User: The target is a DUF4238 domain-containing protein from Streptococcus, possibly just one domain of it: MEKLSKVLVDKIWLIYFNNSSVPFITSDSPVVMYNFIRNSVSYADNGVGRDDTFIYYPLSSKILIKIVPRNFWGGNMKNLNNTLGFLSKADTSFINLVNDVQVRHAEKQVFVHPDFRDYLKTISST

The starting design is a 79-residue minibinder: SIYALIKLSNKIMMKLIKLLMKLAEKYEKAEEKDDDDDDDDEDEEIKFSDEELEEIFDLLKDVVIIQLGIQFAIQKSNN

Modelled complex:
């Protein structure tokens, strides 16, 4: 099997720790390929090996995995290492984007930590 | 089987989350001490060995691969 593992290893992996009051949510299909050019979560528009595809995988309300193609920014991205990031109130727009991607990609259900159940009311308006 | 993949993913995820919470805790401690006049010993609390980080990323890669495999299998059965 040609390798999903080989393609993924060659990407840039970002771990984000969420210190804000806005949670990450998950779904019954939580690993989402997101085409940031087309703003699409459709499998028809996405591919693990595509240069226009981010991968978002929230592990909990506090932890997000973002995987970025090395060719996204040209040659400069070839030398970037895997890295860590911390999110705060200033990053609410990014967190809401990731949660929107989760909702759009979900098969049947989205999941939110019980402490943040009121958050679901804010995303139903979008 | 998809069930076997789900069980493997859950086992790896449990180990991964423990390591990630330790990592986050070390960063939280480092931020609390920015205004203190404490010394070089505080710097050791924010250091992560290359081996610890490599283990975390290896587990992450395994979990993502397994979870994508599950999701692709479900997607194909729906078509």
């Amino acid at each position: 099997m040609e390798k999903l593992s080989k393609v993924l290893v060659d990407k840039i992996w970002l771990i984000y720790f969420n210190n804000s009051s806005v949670p990450f949510i998950t779904s019954d299909s939580p690993v989402v390929m997101y085409n940031f050019i087309r703003n699409s979560v459709s499998y028809a528009d996405n591919g693990v090996g595509r240069d226009d595809t981010f991968i978002y995988y929230p592990l909990s309300s506090k932890i997000l995995i973002k995987i970025v193609p090395r060719n996204f920014w040209g040659g400069n991205m070839k030398n970037l290492n895997n890295t860590l990031g911390f999110l705060s109130k200033a990053d609410t727009s990014f967190i809401n984007l990731v949660n929107d991607v989760q909702v759009r990609h979900a098969e049947k259900q989205v999941f939110v930590h019980p402490d943040f159940r009121d958050y679901l009311k804010t995303i139903s308006s979008t | 089987s998809i069930y076997a993949l789900i069980k493997l993913s859950n086992k790896i995820m449990m180990k991964l989350i423990k390591l990630l919470m330790k990592l986050a805790e070390k960063y939280e401690k480092a931020e609390e001490k920015d205004d203190d006049d404490d010394d070089d010993d505080e710097d050791e609390e924010i250091k992560f060995s290359d081996e610890e980080l490599e283990e975390i990323f290896d587990l992450l890669k395994d979990v993502v691969i397994i979870q994508l495999g599950i999701q692709f299998a479900i997607q194909k059965s729906n078509n």

Where does it sit?

Advisor: Two helices lie across a largely hydrophobic surface. Helix 1 covers the target's strand residues I15, F17, L59 and F86. Helix 2 runs over the target's W13 and Y57 to its S29–V31 loop and Y43. All structures and outcomes here are predictions, with no affinity measurements behind them.

User: What happens with A24G and L60A together?

Advisor: Predicted affinity is higher, and this mutant becomes the working design. In helix 1, G24 only grazes the target's F17, which alanine packed against. In helix 2, A60 keeps the target's W13 but gives up its I15 and I65. Meanwhile, binder L16 and I17 gain the target's L59. Smaller side chains may let the helices settle differently, though neither replacement can be credited alone.

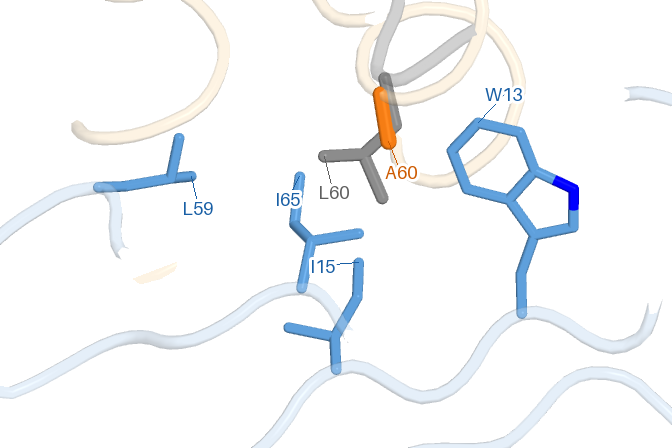
L60A beside target W13, I15, L59 and I65, with the old side chain gray, the new one orange and target residues blue. Only one of the repeated predictions is pictured each time, with dashes for its possible hydrogen bonds; the discussion ignores those that don't recur across predictions.

User: And A60S with V64A?

Advisor: This lowers predicted affinity. S60 still touches the target's W13. One turn along helix 2, V64 packs against the target's W13, Y57, I65 and I67, whereas alanine reaches only the first two. An underfilled hydrophobic hollow is a plausible cause.

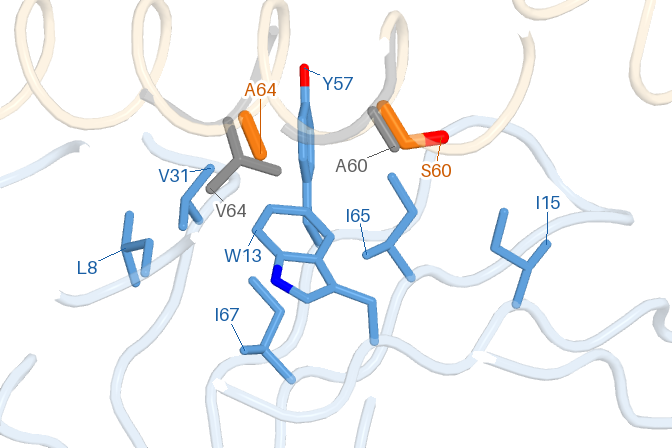
V64A and A60S near target W13, Y57, I65 and I67.

User: How about I65S and Q67Y?

Advisor: Predicted affinity is far lower, and the mutant has no reliable pose. In the working design, binder I65 rests on the target's S5, and Q67 on its P30, V31 and Y57. Serine may offer too little surface, or tyrosine too much bulk, but there are no dependable new contacts to check.

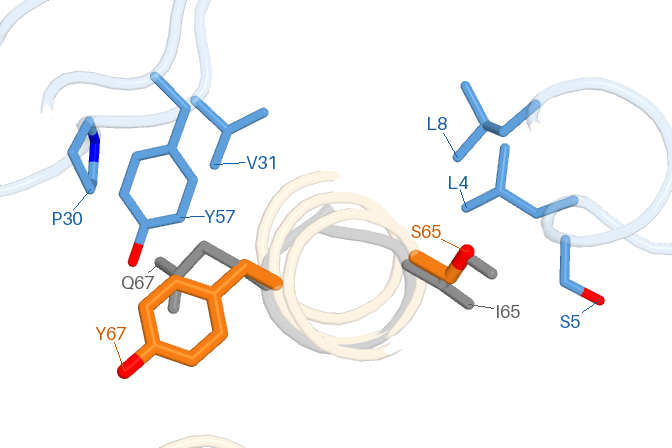
Q67Y and I65S near target S5, P30, V31 and Y57.

User: What do L16A, L53V and Q71H do?

Advisor: They give much lower predicted affinity, with no trustworthy placement of the binder. The two leucines, on the target's L59 and L84 respectively, both shrink. Q71, in helix 2, hydrogen-bonds to the target's S29 and the backbone of V31, an arrangement a rigid histidine ring may be unable to copy.

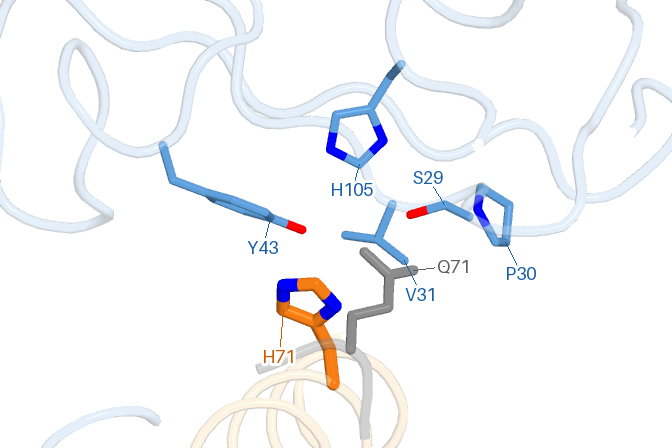
Q71H near target S29, P30 and V31.

User: What about M21Y with Q71R?

Advisor: Predicted affinity is lower. Y21 in helix 1 packs on the target's I63, which methionine only brushed, and hydrogen-bonds to its S60. R71 keeps the bond to the target's V31 backbone but loses S29 and the packing on that loop. Arginine's extra length may suit the loop poorly.

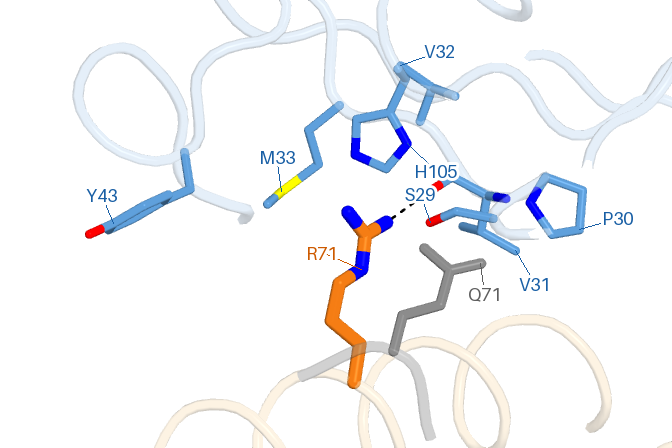
Q71R near target S29, P30, V31 and M33.

User: And Q71H paired with Y27I?

Advisor: Here predicted affinity is far lower. I27 in helix 1 retains the target's F86 and adds F17. H71 abandons the target's S29 and V31 to hydrogen-bond with Y43, while binder Q67 loses the target's P30. This suggests that a hydrogen bond elsewhere cannot make up for letting go of the loop.

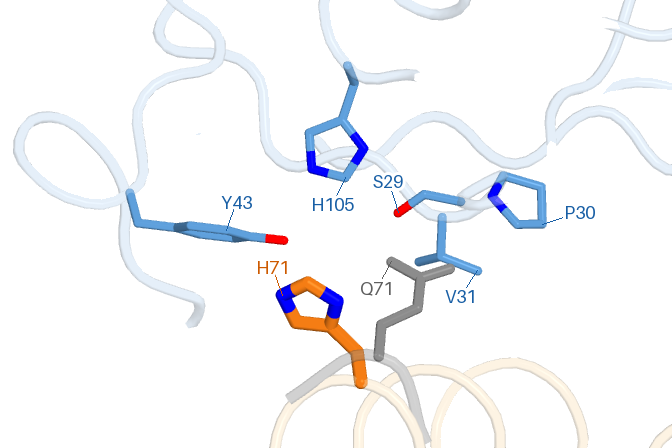
Q71H near target S29, V31 and Y43.

User: What comes of M13K, E54K and Q75F?

Advisor: The mutant has higher predicted affinity and becomes the working design. K13 lies on the target's L59 as methionine did, K54 has no lasting contact, like glutamate before it, and F75 takes over glutamine's packing on the target's Y43. Aromatic packing or added positive charge on this acidic binder might help, but the contacts don't explain the gain.

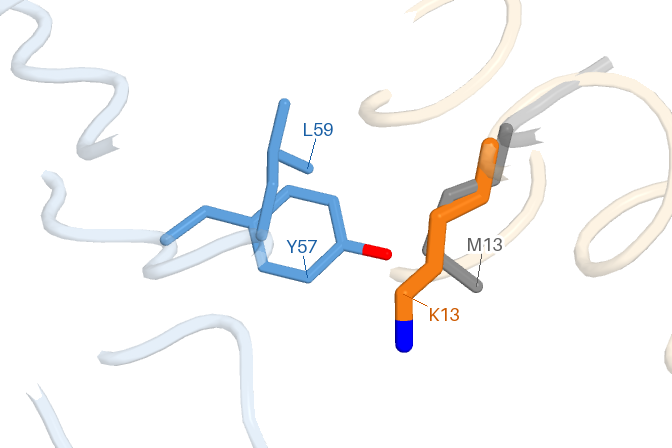
M13K beside target Y57 and L59.

User: What if A60S comes with V64D?

Advisor: Predicted affinity is much lower, and no convincing pose emerges. Aspartate puts a charge where valine nestles among the target's W13, Y57, I65 and I67. The earlier mutant with A60S and V64A suffered less, which points to the cost of burying that charge.

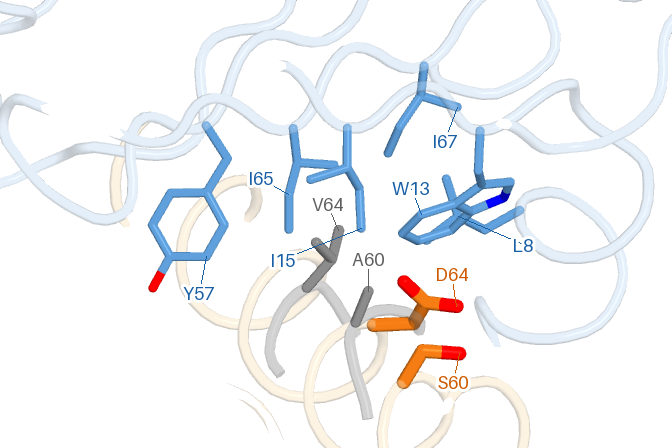
V64D and A60S laid onto the earlier design's pose, near target W13, Y57, I65 and I67.

User: How do L5I, K13N and L20F fare?

Advisor: Their predicted affinity is far lower. Binder position 5 has no regular contact either way, and N13 scarcely reaches the target's L59, where lysine packed. F20 keeps leucine's target partners, I15, F17 and I63, and adds L59 and I65. More contacts need not mean a better fit, and the ring may crowd this patch.

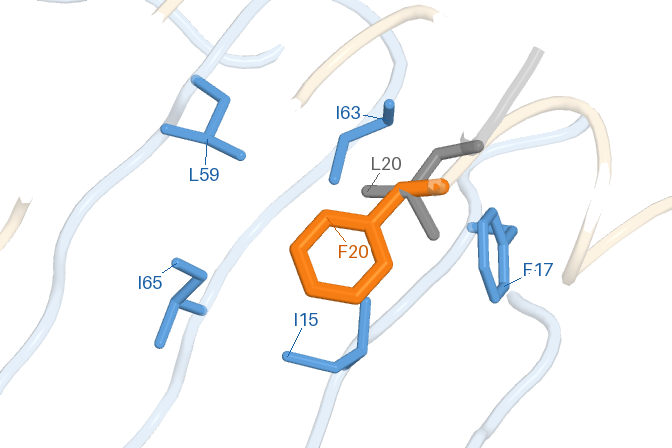
L20F among target I15, F17, L59, I63 and I65.

User: And F57S with Q71G?

Advisor: Much lower predicted affinity follows. F57 in helix 2 spans the target's W13, I15, N82, T83 and L84, whereas serine just skims the last two. Glycine forfeits both of Q71's hydrogen bonds to the target loop. New contacts with the target's E107 apparently cannot offset these losses.

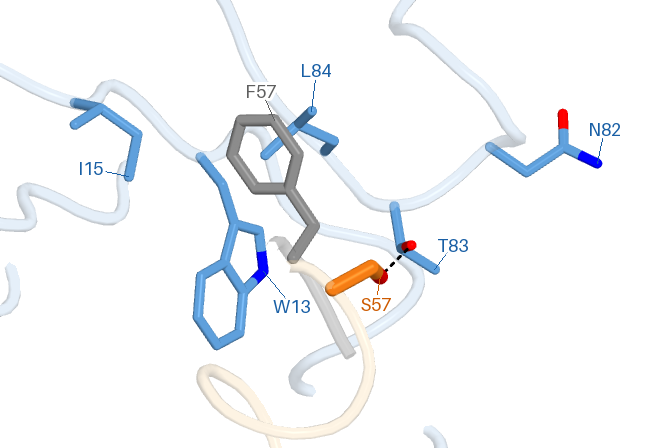
F57S near target W13, I15, N82, T83 and L84.

User: What about L68I, F72R and F75A?

Advisor: Predicted affinity is about the same, so the working design stays. I68 keeps the target's L4 and V31 and adds M33. R72 trades packing on the target's L4, M33 and Y43 for a hydrogen bond to its D45 backbone, and A75 loses Y43. Either this end of helix 2 is tolerant, or gains and losses cancel.

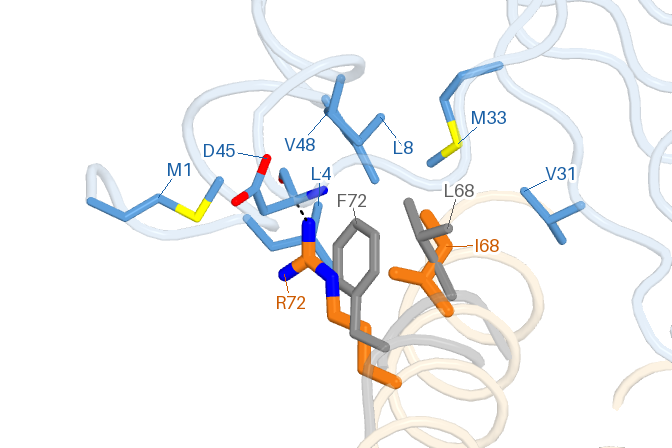
L68I and F72R near target L4, V31, M33 and D45.

User: Do I17L and G69A change anything?

Advisor: They leave predicted affinity essentially unchanged and are not kept. Leucine packs on the target's L59 just as isoleucine does, a swap between similar aliphatic chains. A69 loses only glycine's faint contact with the target's M1.

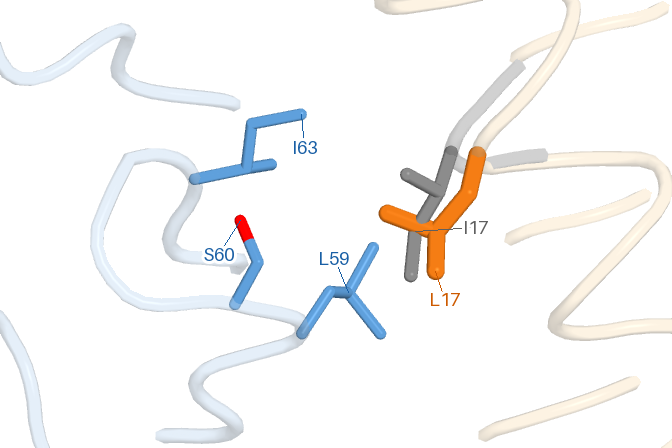
I17L beside target L59, S60 and I63.

User: What happens with Y27K, A60V and Q67S?

Advisor: Predicted affinity ends up far lower. K27 still lies on the target's F86, though without an aromatic ring. V60 adds the target's I65 to W13. S67 leaves the target's P30 and V31 and hydrogen-bonds to Y57. A weakened hold on that loop may contribute, but the three effects cannot be separated.

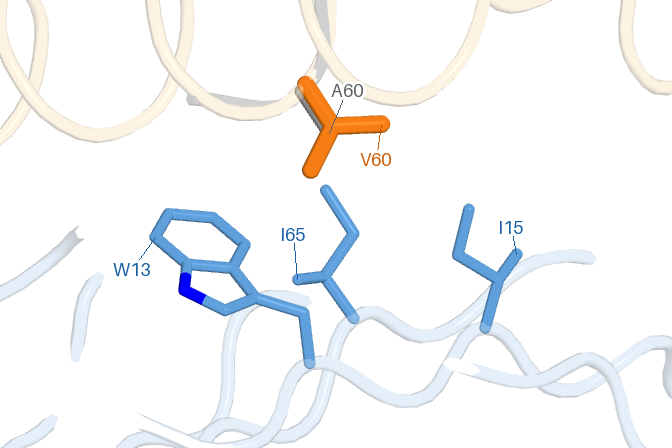
A60V beside target W13, I15 and I65.

User: And L23V with K61L?

Advisor: Predicted affinity is higher, making this the working design. V23 in helix 1 packs on the target's F17 and F86, where leucine had no consistent contact. L61 in helix 2 reaches the target's L8 and V9 as well as W13, lysine's only partner. Binder L53 also moves from the target's L84 to N79, L80 and F86. Both replacements plausibly help by fitting nonpolar side chains against nonpolar surfaces.

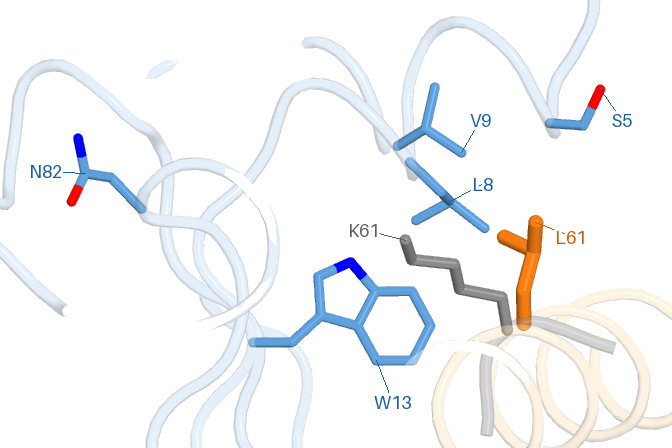
K61L near target L8, V9 and W13.

User: How about D35K and L68I?

Advisor: There is no clear change in predicted affinity, and neither is retained. Position 35 in helix 1 makes no stable target contact with either charge. I68 adds the target's L4 and M33 to leucine's V31, without evident benefit.

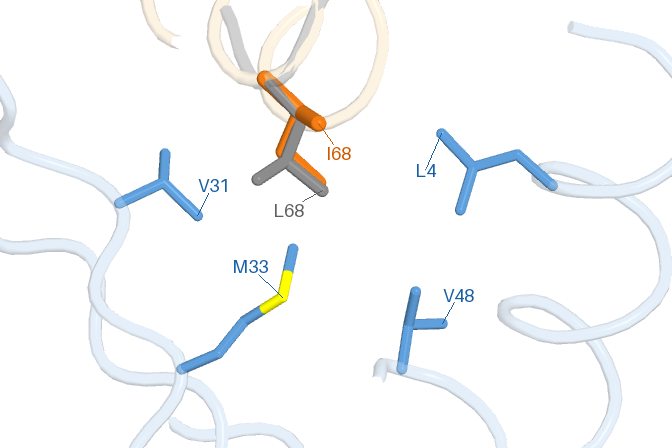
L68I near target L4, V31 and M33.

User: What do L20V, E31Q and V64I give?

Advisor: They give lower predicted affinity. The shorter V20 keeps the target's I15 and I63 but loses F17, as does binder V23. Neutral Q31 drops glutamate's salt bridge with the target's K89. I64 keeps the target's W13 and Y57 while exchanging I67 for I65. Any of the three could contribute.

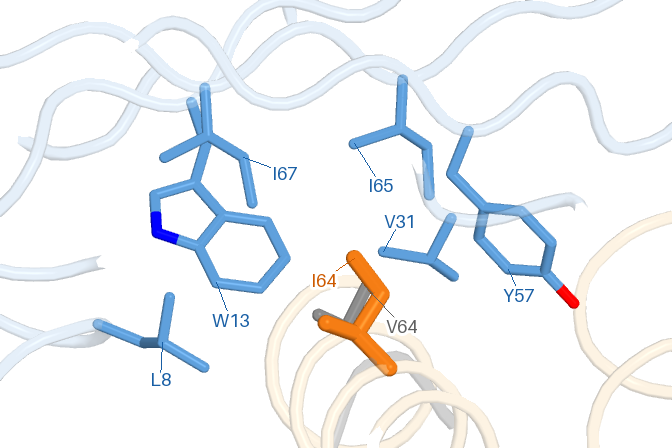
V64I among target W13, Y57, I65 and I67.

User: And K54H, F57N and L61A?

Advisor: Predicted affinity is much lower, and the binder shifts position. H54 loses lysine's slight touch on the target's L80. F57 packed on the target's V9, W13, L80 and T83, but asparagine only grazes L80. A61 leaves the target's L8 and V9 and hardly meets W13. Stripping two large hydrophobic side chains from around that tryptophan probably loosens helix 2.

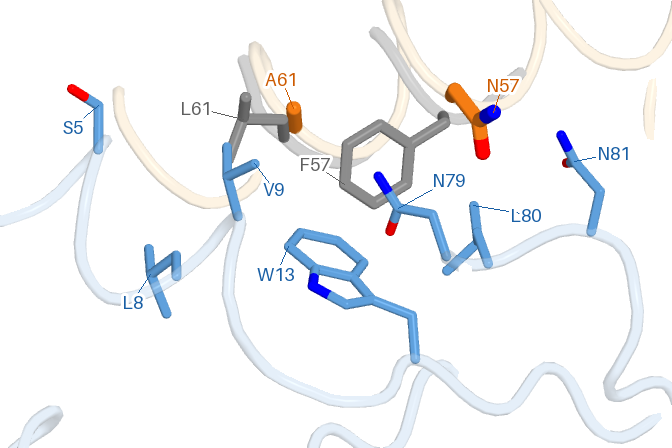
F57N and L61A near target L8, V9, W13 and L80.

User: What about L5M and I17V?

Advisor: Predicted affinity holds about level, so the working design stands. Binder position 5 still has no persistent contact. V17 packs on the target's L59 as isoleucine does, suggesting that a smaller aliphatic chain suffices there.

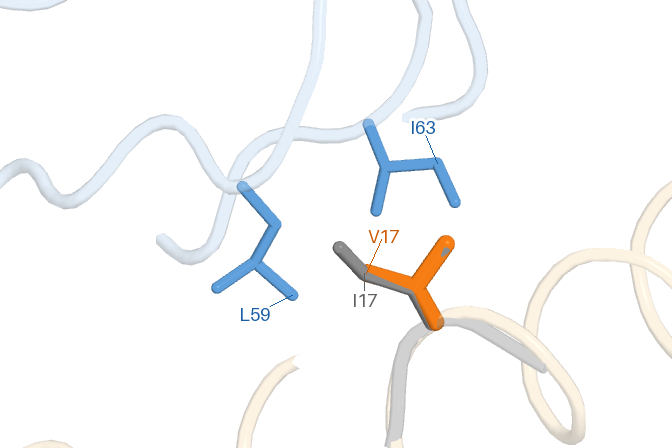
I17V beside target L59 and I63.

User: Which design is best overall?

Advisor: It is the one carrying M13K, L23V, A24G, E54K, L60A, K61L and Q75F. Its predicted affinity is far higher than the start's, and its interface is modelled with confidence.

Its sequence is: SIYALIKLSNKIKMKLIKLLMKVGEKYEKAEEKDDDDDDDDEDEEIKFSDEELKEIFDLALDVVIIQLGIQFAIFKSNN

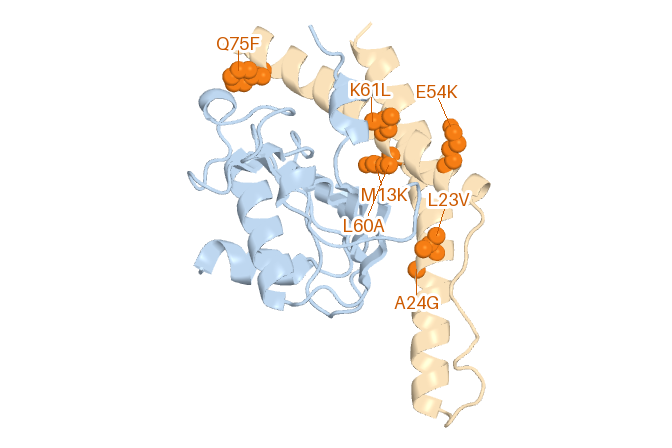
The final complex, with the target pale blue, the binder pale orange and side chains that differ from the start as orange spheres.

User: So what does this target want from a binder?

Advisor: The predictions favor closely fitted hydrophobic packing with a polar anchor, although replacements came in groups, so individual preferences are inferred.

On helix 2, they favor a large aromatic at 57 and leucine at 61 around the target's V9 and W13, with a small alanine at 60. Valine suits 64, against the target's W13, Y57 and I67. Glutamines at 67 and 71 hold the target's S29–V31 loop, with Q71 supplying two hydrogen bonds. Every mutant replacing F57, V64, Q67 or Q71 has lower predicted affinity.

On helix 1, they favor leucine at 20 over the target's I15, F17 and I63, with V23 and Y27 against its F17 and F86, and E31 paired with its K89. Binder position 17 accepts isoleucine, leucine or valine, and 68, 72 and 75 on helix 2 also appear flexible.

The predictions argue against a charge at 64, small polar residues at 57, extra bulk at 20 and anything that loosens the hold on the loop.